# Substitutions in a nanobody modeled against an Arachis CLIP-associated protein-like target

The target was a CLIP-associated protein-like sequence from Arachis, possibly a single domain of a larger protein. Its binding site was mostly helical and mixed acidic side chains with aliphatic and polar ones. The binder was a nanobody (VHH) of 116 residues. All structures and binding outcomes were predictions from modeled interfaces, not measurements.

Target sequence: MFVSSSLQYFNQILTVVLEVLDDSDSSIRELALSMLVEMLKTQKDAMESSVEIVIEKLLNVTKDRVPMVSNEAEHCLNIVLSQHDPFRCLSVIVPLLVTEDEKTLVTCINCLTKVMIKFCFK

Starting nanobody: QVQLVESGGGLVRTGGSLRLSCAASGSDLSRAWFKWYRQAPGLQREWIATIYSLGQTSYASSVEGRFTGSRENEETVYLYLNNLEPEDTAVYYCEVEILATNEHYWGQGTQVTVSS

Co-folded model of the target and the binder:
């Protein structure tokens, strides 16, 4: 069976959610993260095709100037990292270690630690 | 600052094909997402495709299977429009999102007209 209608709808919704994470209103950005958490909880298999995209976006959202947004982005990122293949997660995180942005670097190192613990204990 | 230039639009008959291009310059584009939108007269702008920095693509259901996005390099993406129908008539826009800065840039659009 090729790509189903439900996977096509999931990808369309994900595209919108990722776009809404750039909204100027922090309440809207928080709502988008809540939606993403719900998609991760209920649509884990559908998320598999988009893991790298979601990690890349969430790493930037963790730099949000509003602490409630950045904290929820980190929570969402931790869910993604706990649910998906460590090699795919590393493929996004490792290239970002060459960044000059301190906040991105700290987030990437924390993500690496979580992925490596998971990888080493499997 | 980023400048975008779309090209490749034109007049084609139903069933025809076009290749749109979007060329960006002026900043580091290694972590950029390119998006294609279209706007038909009297309608809201519609997202149709995203080409992600790592090469993945995503499509709206209205164009899935007929349109194909590709990334030539960090600065240039294409949108191949196949099996065009009159309903595909619109101005097609390219947007680039620079992930590191959350900046969004838009091109001026290229007209696609599909005749019967």
């Amino acid at each position: 069976m090729f790509v189903s209608s439900s996977l096509q709808y999931f990808n369309q919704i994900l595209t919108v959610v990722l776009e809404v994470l750039d909204d100027s209103d922090s309440s809207i950005r928080e709502l988008a993260l809540s939606m993403l958490v719900e998609m991760l909880k209920t649509q884990k298999d559908a998320m598999e095709s988009s893991v790298e995209i979601v990690i890349e976006k969430l790493l930037n959202v963790t730099k949000d100037r509003v602490p409630m947004v950045s904290n929820e982005a980190e929570h969402c990122l931790n869910i993604v990292l706990s649910q998906h293949d460590p090699f795919r997660c590393l493929s996004v995180i490792v290239p970002l270690l060459v960044t000059e942005d301190e906040k991105t670097l700290v987030t990437c190192i924390n993500c690496l630690t979580k992925v490596m613990i998971k990888f080493c204990f499997k | 600052q980023v400048q975008l230039v779309e090209s490749g639009g034109g007049l084609v008959r139903t069933g025809g094909s076009l290749r749109l291009s979007c060329a960006a310059s002026g900043s580091d584009l290694s972590r950029a997402w390119f998006k294609w939108y279209r706007q038909a007269p009297g309608l809201q702008r519609e997202w149709i495709a995203t080409i992600y920095s790592l090469g993945q693509t995503s499509y709206a259901s209205s164009v899935e299977g007929r349109f194909t996005g590709s990334r030539e390099n960090e600065e240039t993406v294409y949108l191949y429009l196949n099996n065009l129908e009159p309903e595909d008539t619109a101005v097609y826009y390219c947007e680039v999102e620079i992930l590191a800065t959350n900046e969004h840039y838009w091109g001026q659009g290229t007209q696609v007209t599909v005749s019967s």

Residues were numbered sequentially along each chain, not by an antibody scheme. In the starting model, binder R31, W33, S53 and L99 surrounded target E56, while binder W33, Y52 and Q56 lay against target I53. Framework residues Y37, W47 and S61 met target E19, T15 and Q12, respectively. Each mutant was made from and compared with the best design so far, called the working design.

## 1. R31->K

The predicted effect of R31->K on binding was strongly negative. In CDR1, R31 had formed a salt bridge with target E56 and rested against target L96, whereas the mutant could not be placed with confidence. Lysine preserved the charge, so the loss suggested a need for arginine's longer reach or its flat, hydrogen-bonding guanidinium group.

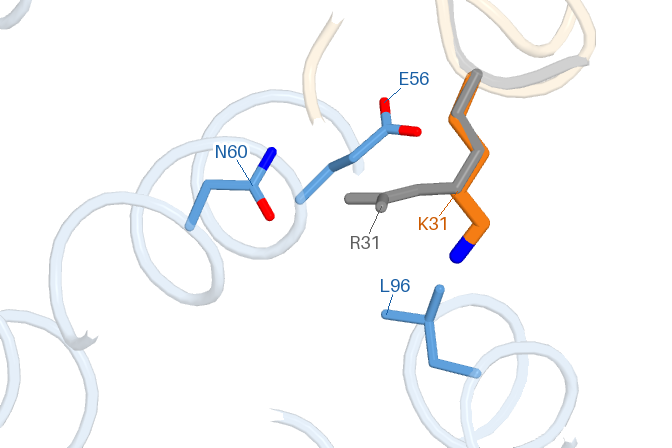
R31->K laid onto the earlier pose, with the old side chain in gray, the new one in orange and target E56, N60 and L96 in blue. In every panel, a dashed line is a polar contact in that particular model; the text goes by what most predictions agree on, which may be fewer bonds.

## 2. R31->H

For the R31->H mutant, the computed result was a large loss in binding relative to the working design. No reliable pose emerged. Histidine, shorter and mostly uncharged at neutral pH, probably could not replace both the salt bridge to target E56 and the packing against L96.

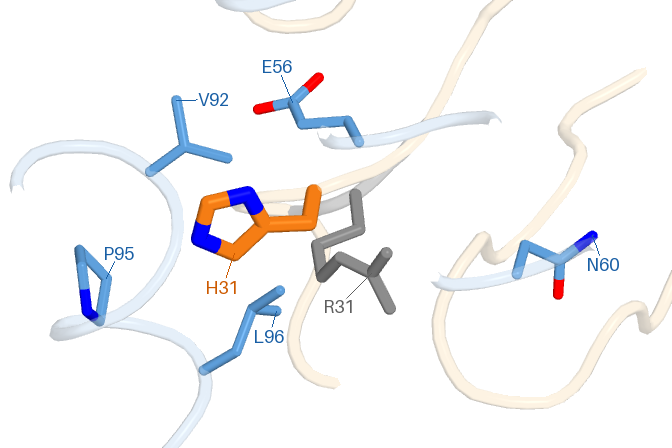
R31->H with target E56, N60, V92, P95 and L96.

## 3. L99->K

With L99->K in place, the nanobody was predicted to bind much more loosely. This CDR3 leucine had packed against target E56. A positive charge might have seemed a natural partner for that glutamate, but the mutant's placement was uncertain. Lost branched packing or repulsion from target K57 may have been responsible.

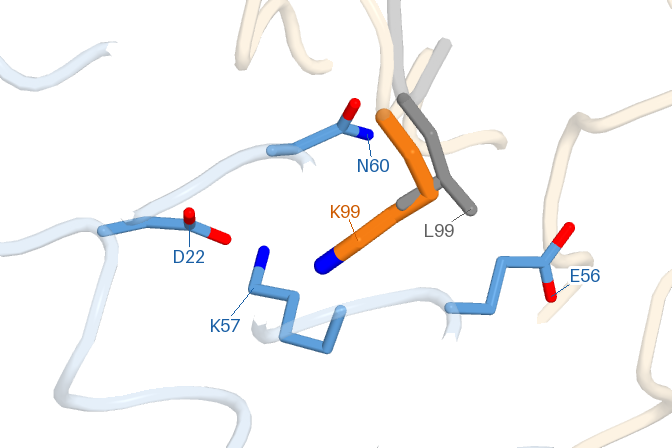
L99->K laid onto the earlier pose, with target D22, E56, K57 and N60.

## 4. L99->R

For modeled binding, L99->R was highly detrimental. Arginine, like lysine, gave no dependable complex. Together the two mutants suggested that a compact nonpolar residue suited this contact with target E56 better than a long cation, perhaps because binder R31 already supplied the countercharge.

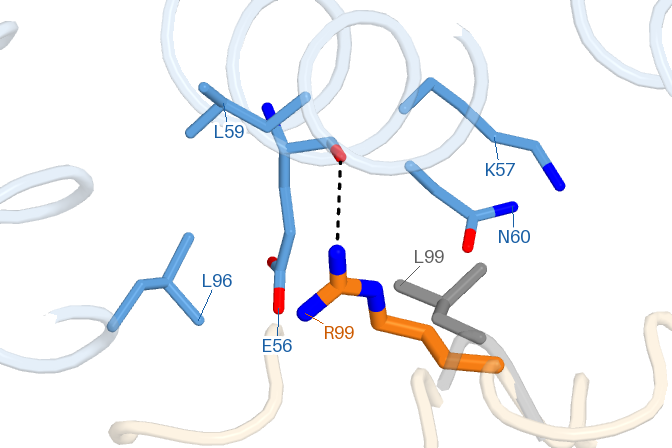
L99->R with target E56, K57, L59, N60 and L96.

## 5. Y59->V

Y59->V was flagged in the prediction as probably looser than the working design. Y59, in CDR2, had only grazed target Q12, yet the valine mutant lacked a convincing pose. So slight a contact did not explain the loss, although the aromatic ring may have supported the nanobody's own structure.

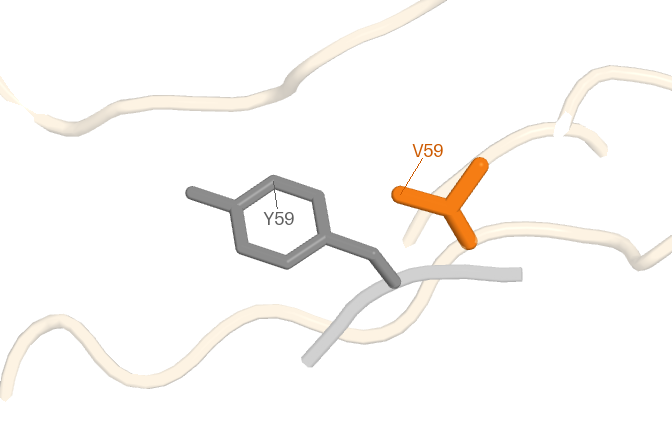
Y59->V, with no target residue close enough to be drawn.

## 6. Y52->F

The computed effect of Y52->F on binding was about neutral. Phenylalanine kept this CDR2 position against target I53, and a salt bridge appeared between binder K35 and target E19. The tyrosine hydroxyl therefore seemed to contribute little in this design. The substitution was not carried forward.

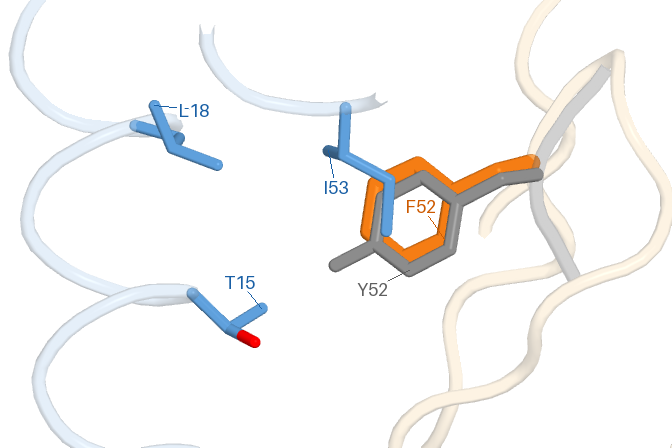
Y52->F with target T15, L18 and I53.

## 7. Y52->D

When binding was modeled for Y52->D, the result was a large loss relative to the working design. The ring that had covered target I53 was gone, and the binding mode was left unresolved. A short carboxylate, costly to strip of water, was probably a poor match for that hydrophobic surface.

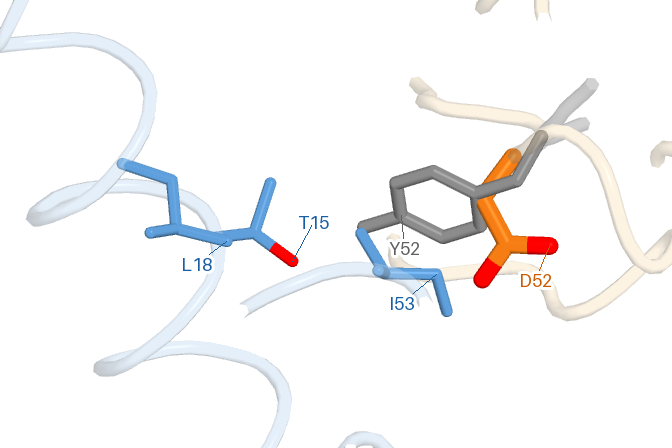
Y52->D with target T15, L18 and I53.

## 8. Q56->I

Once Q56->I was introduced, the nanobody was expected to bind far more loosely. Q56, in CDR2, had leaned on target I53, but the mutant could not be positioned reliably. Greater hydrophobicity beside a hydrophobic partner was evidently not enough, and the glutamine amide may have mattered.

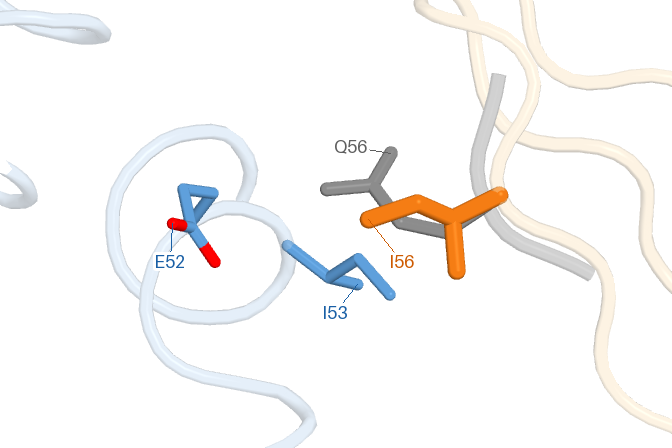
Q56->I laid onto the earlier pose, with target E52 and I53.

## 9. S58->N

For predicted binding, S58->N was beneficial. The CDR2 serine had scarcely reached target N11 and T15, whereas asparagine packed against N11. Elsewhere, binder K35 gained a salt bridge with target E19, binder Y52 a hydrogen bond to target T15, and binder E64 a contact with target Q8.

The slightly longer polar side chain probably closed a gap and helped seat the neighboring residues. This mutant became the working design.

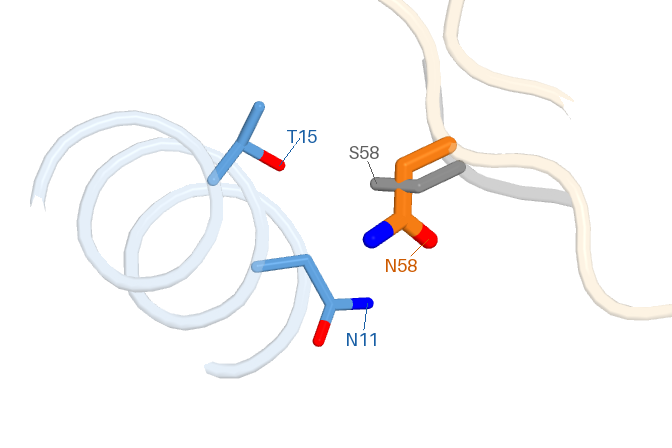
S58->N with target N11 and T15.

## 10. Q56->M

The prediction flagged Q56->M as probably much looser than the new working design. Glutamine had still touched target I53, and methionine yielded no trustworthy arrangement. Because methionine is unbranched and flexible, branching alone could not account for both losses at this position. The shared removal of the polar amide was a likelier cause, though the contacts did not show why.

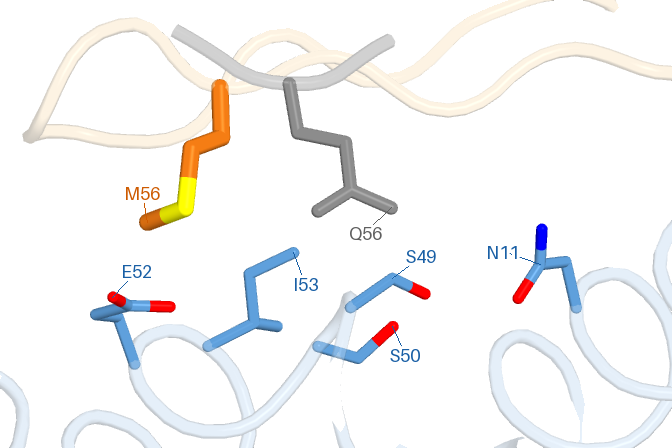
Q56->M with target N11, S49, S50, E52 and I53.

## 11. R31->L

The modeled effect of R31->L on binding was strongly negative. Arginine had packed against target E56 and L96 while pairing with the E56 carboxylate. Leucine offered nonpolar surface without the charge, and its pose was uncertain. Together with lysine and histidine, this implied that arginine's shape and charge were needed in combination.

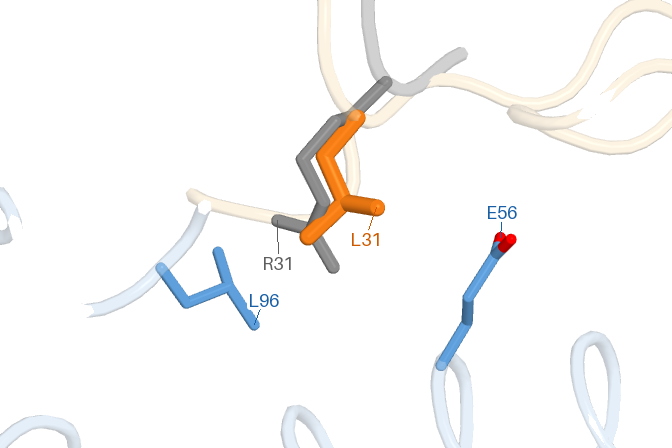
R31->L with target E56 and L96.

## 12. S53->D

For S53->D, predicted binding showed a large loss relative to the working design. The CDR2 serine had hydrogen-bonded to target E56, and no well-defined complex was found for the mutant. Aspartate replaced a hydrogen-bond donor with a negative charge that probably repelled the glutamate.

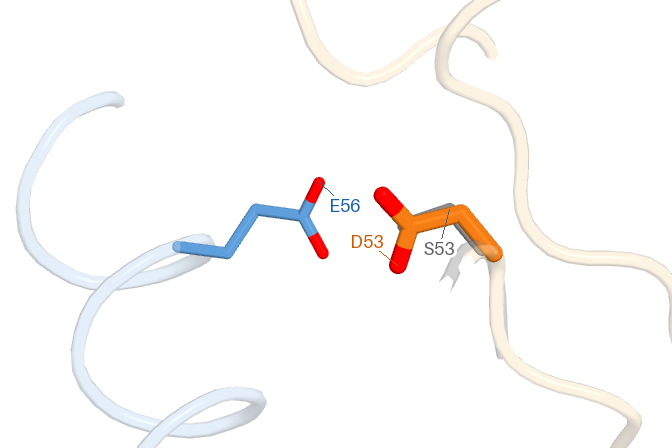
S53->D laid onto the earlier pose, with target E56.

## 13. N58->Q

With N58->Q, the nanobody was predicted to bind more loosely. Glutamine still lay against target N11, but the hydrogen bond from binder Y52 to target T15 disappeared. Since the amide was retained, the extra methylene probably disturbed the local fit. Asparagine appeared better sized than either serine or glutamine.

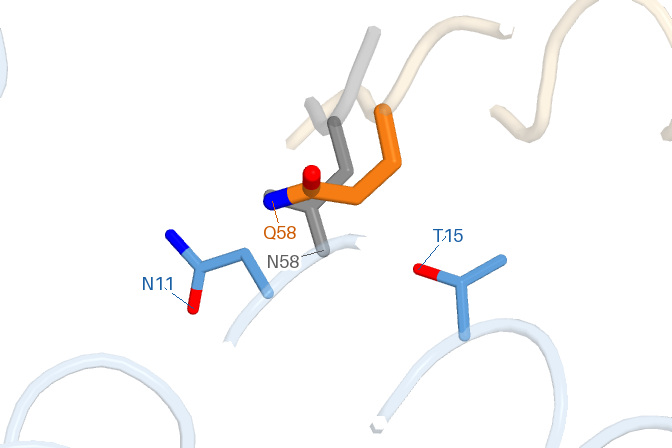
N58->Q with target N11 and T15.

## 14. L54->V

For computed binding, L54->V was roughly neutral. The CDR2 leucine had contacted target E52, and valine touched both E52 and I53, while the salt bridge between binder K35 and target E19 was lost. These changes may have offset each other, or each may have mattered little. The working design kept leucine.

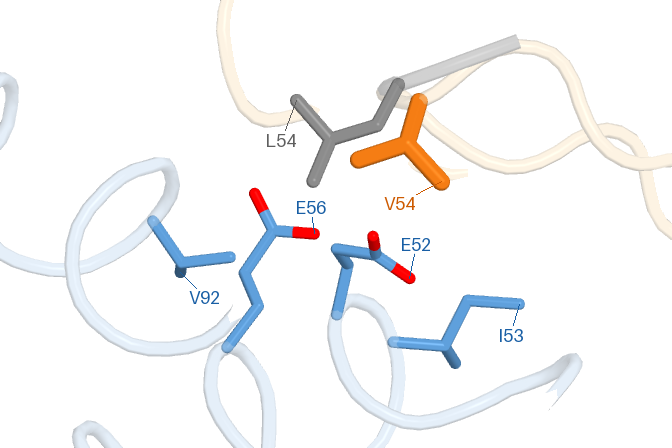
L54->V with target E52, I53, E56 and V92.

## 15. S53->A

S53->A was flagged by the modeling as probably far looser than the working design. Alanine lost the hydrogen bond to target E56 and made no consistent contact in its place. Unlike aspartate, it introduced no repulsive charge, which pointed to the serine hydroxyl itself as important.

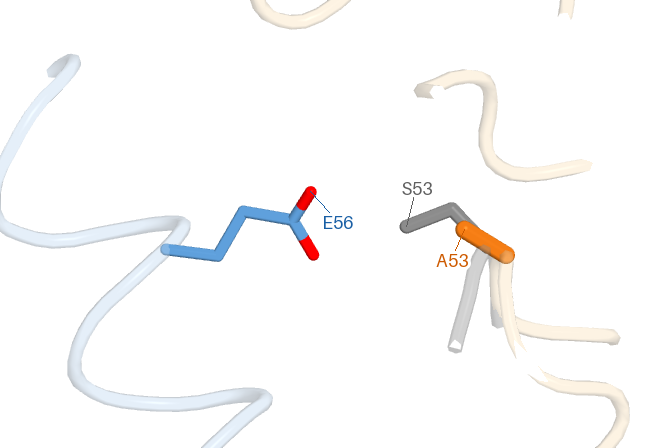
S53->A with target E56.

## 16. Y52->I

The predicted effect of Y52->I on binding was strongly positive. Tyrosine had hydrogen-bonded to target T15 and rested on I53, whereas isoleucine packed against target E52 and I53 in a shifted pose. Binder W33 gained packing against target E56, and binder W47 against target N11 and Q12. Binder Q56 left target I53, and binder E64 left target Q8.

The smaller, branched hydrophobe probably let the nanobody settle into a better overall fit that outweighed the lost contacts. It was carried forward alongside S58->N.

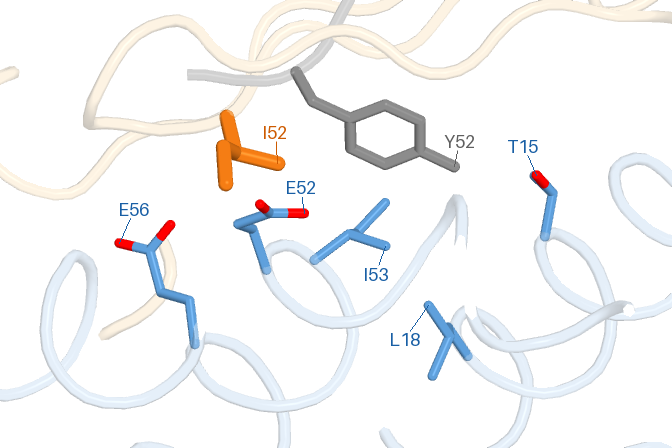
Y52->I with target T15, L18, E52, I53 and E56.

## 17. L54->F

For L54->F, the predicted result was approximate parity with the working design. In the shifted pose, leucine lay against target V92 and P95, and phenylalanine extended that contact to E56 and L96. Binder Q56 gained a hydrogen bond to target S91, but binder R31 lost a salt bridge with target E100, which may have canceled the benefit. Leucine was retained.

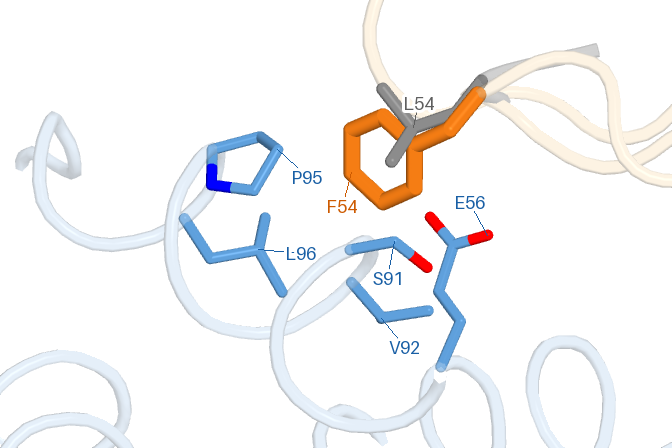
L54->F with target E56, S91, V92, P95 and L96.

## 18. I52->F

Once I52->F was made, the nanobody was predicted to bind more loosely. Phenylalanine kept the contact with target I53 but not E52, and the pose moved again. Binder Q56 returned to target I53, and binder N58 packed against target N11 and hydrogen-bonded to T15. However, binder R31 lost its salt bridge with target E100, and binder W33 and W47 lost their packing against target E56 and N11, respectively.

An aromatic ring at this position seemed to push the complex back toward its earlier arrangement, and isoleucine was kept.

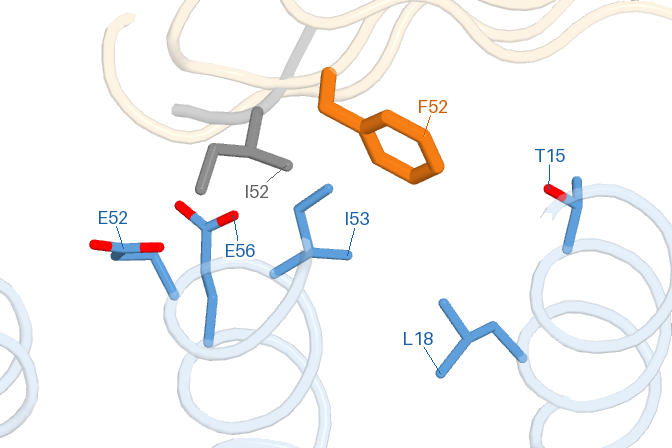
I52->F with target T15, L18, E52, I53 and E56.

## Final design and interface preferences

The best design carried S58->N and Y52->I. It was predicted to bind far better than the starting nanobody, and its interface was modeled with confidence.

Final nanobody: QVQLVESGGGLVRTGGSLRLSCAASGSDLSRAWFKWYRQAPGLQREWIATIISLGQTNYASSVEGRFTGSRENEETVYLYLNNLEPEDTAVYYCEVEILATNEHYWGQGTQVTVSS

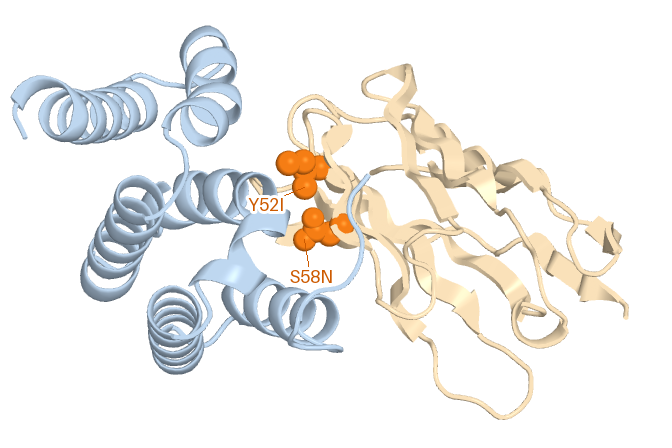
The whole final complex, with the target in pale blue, the binder in pale orange and the substituted side chains I52 and N58 as orange spheres.

The predictions favored a binder that enclosed target E56 with complementary groups: arginine at position 31 for a salt bridge, W33 and the S53 hydroxyl for hydrogen bonds, and leucine at 99 for packing. Binder R31 also reached target L96 and E100. Around this center, binder K35 and Y37 engaged target E19, binder W47 covered target N11, Q12 and T15, and binder E97 paired with target K57. Like W33, these surrounding residues were never varied.

Against target E52 and I53, the predictions preferred a branched aliphatic side chain at binder position 52 to an aromatic one. They favored glutamine at 56 and the shorter amide of asparagine at 58, which in the final pose hydrogen-bonded to target S50 and touched I53. Binder position 54 tolerated the smaller and larger hydrophobes tried there.

The predictions argued against aspartate at binder positions 52 or 53, loss of the hydroxyl at 53, long cations at 99, nonpolar replacements at 56 and valine at 59. They also disfavored every replacement tried for R31, even the like-charged lysine.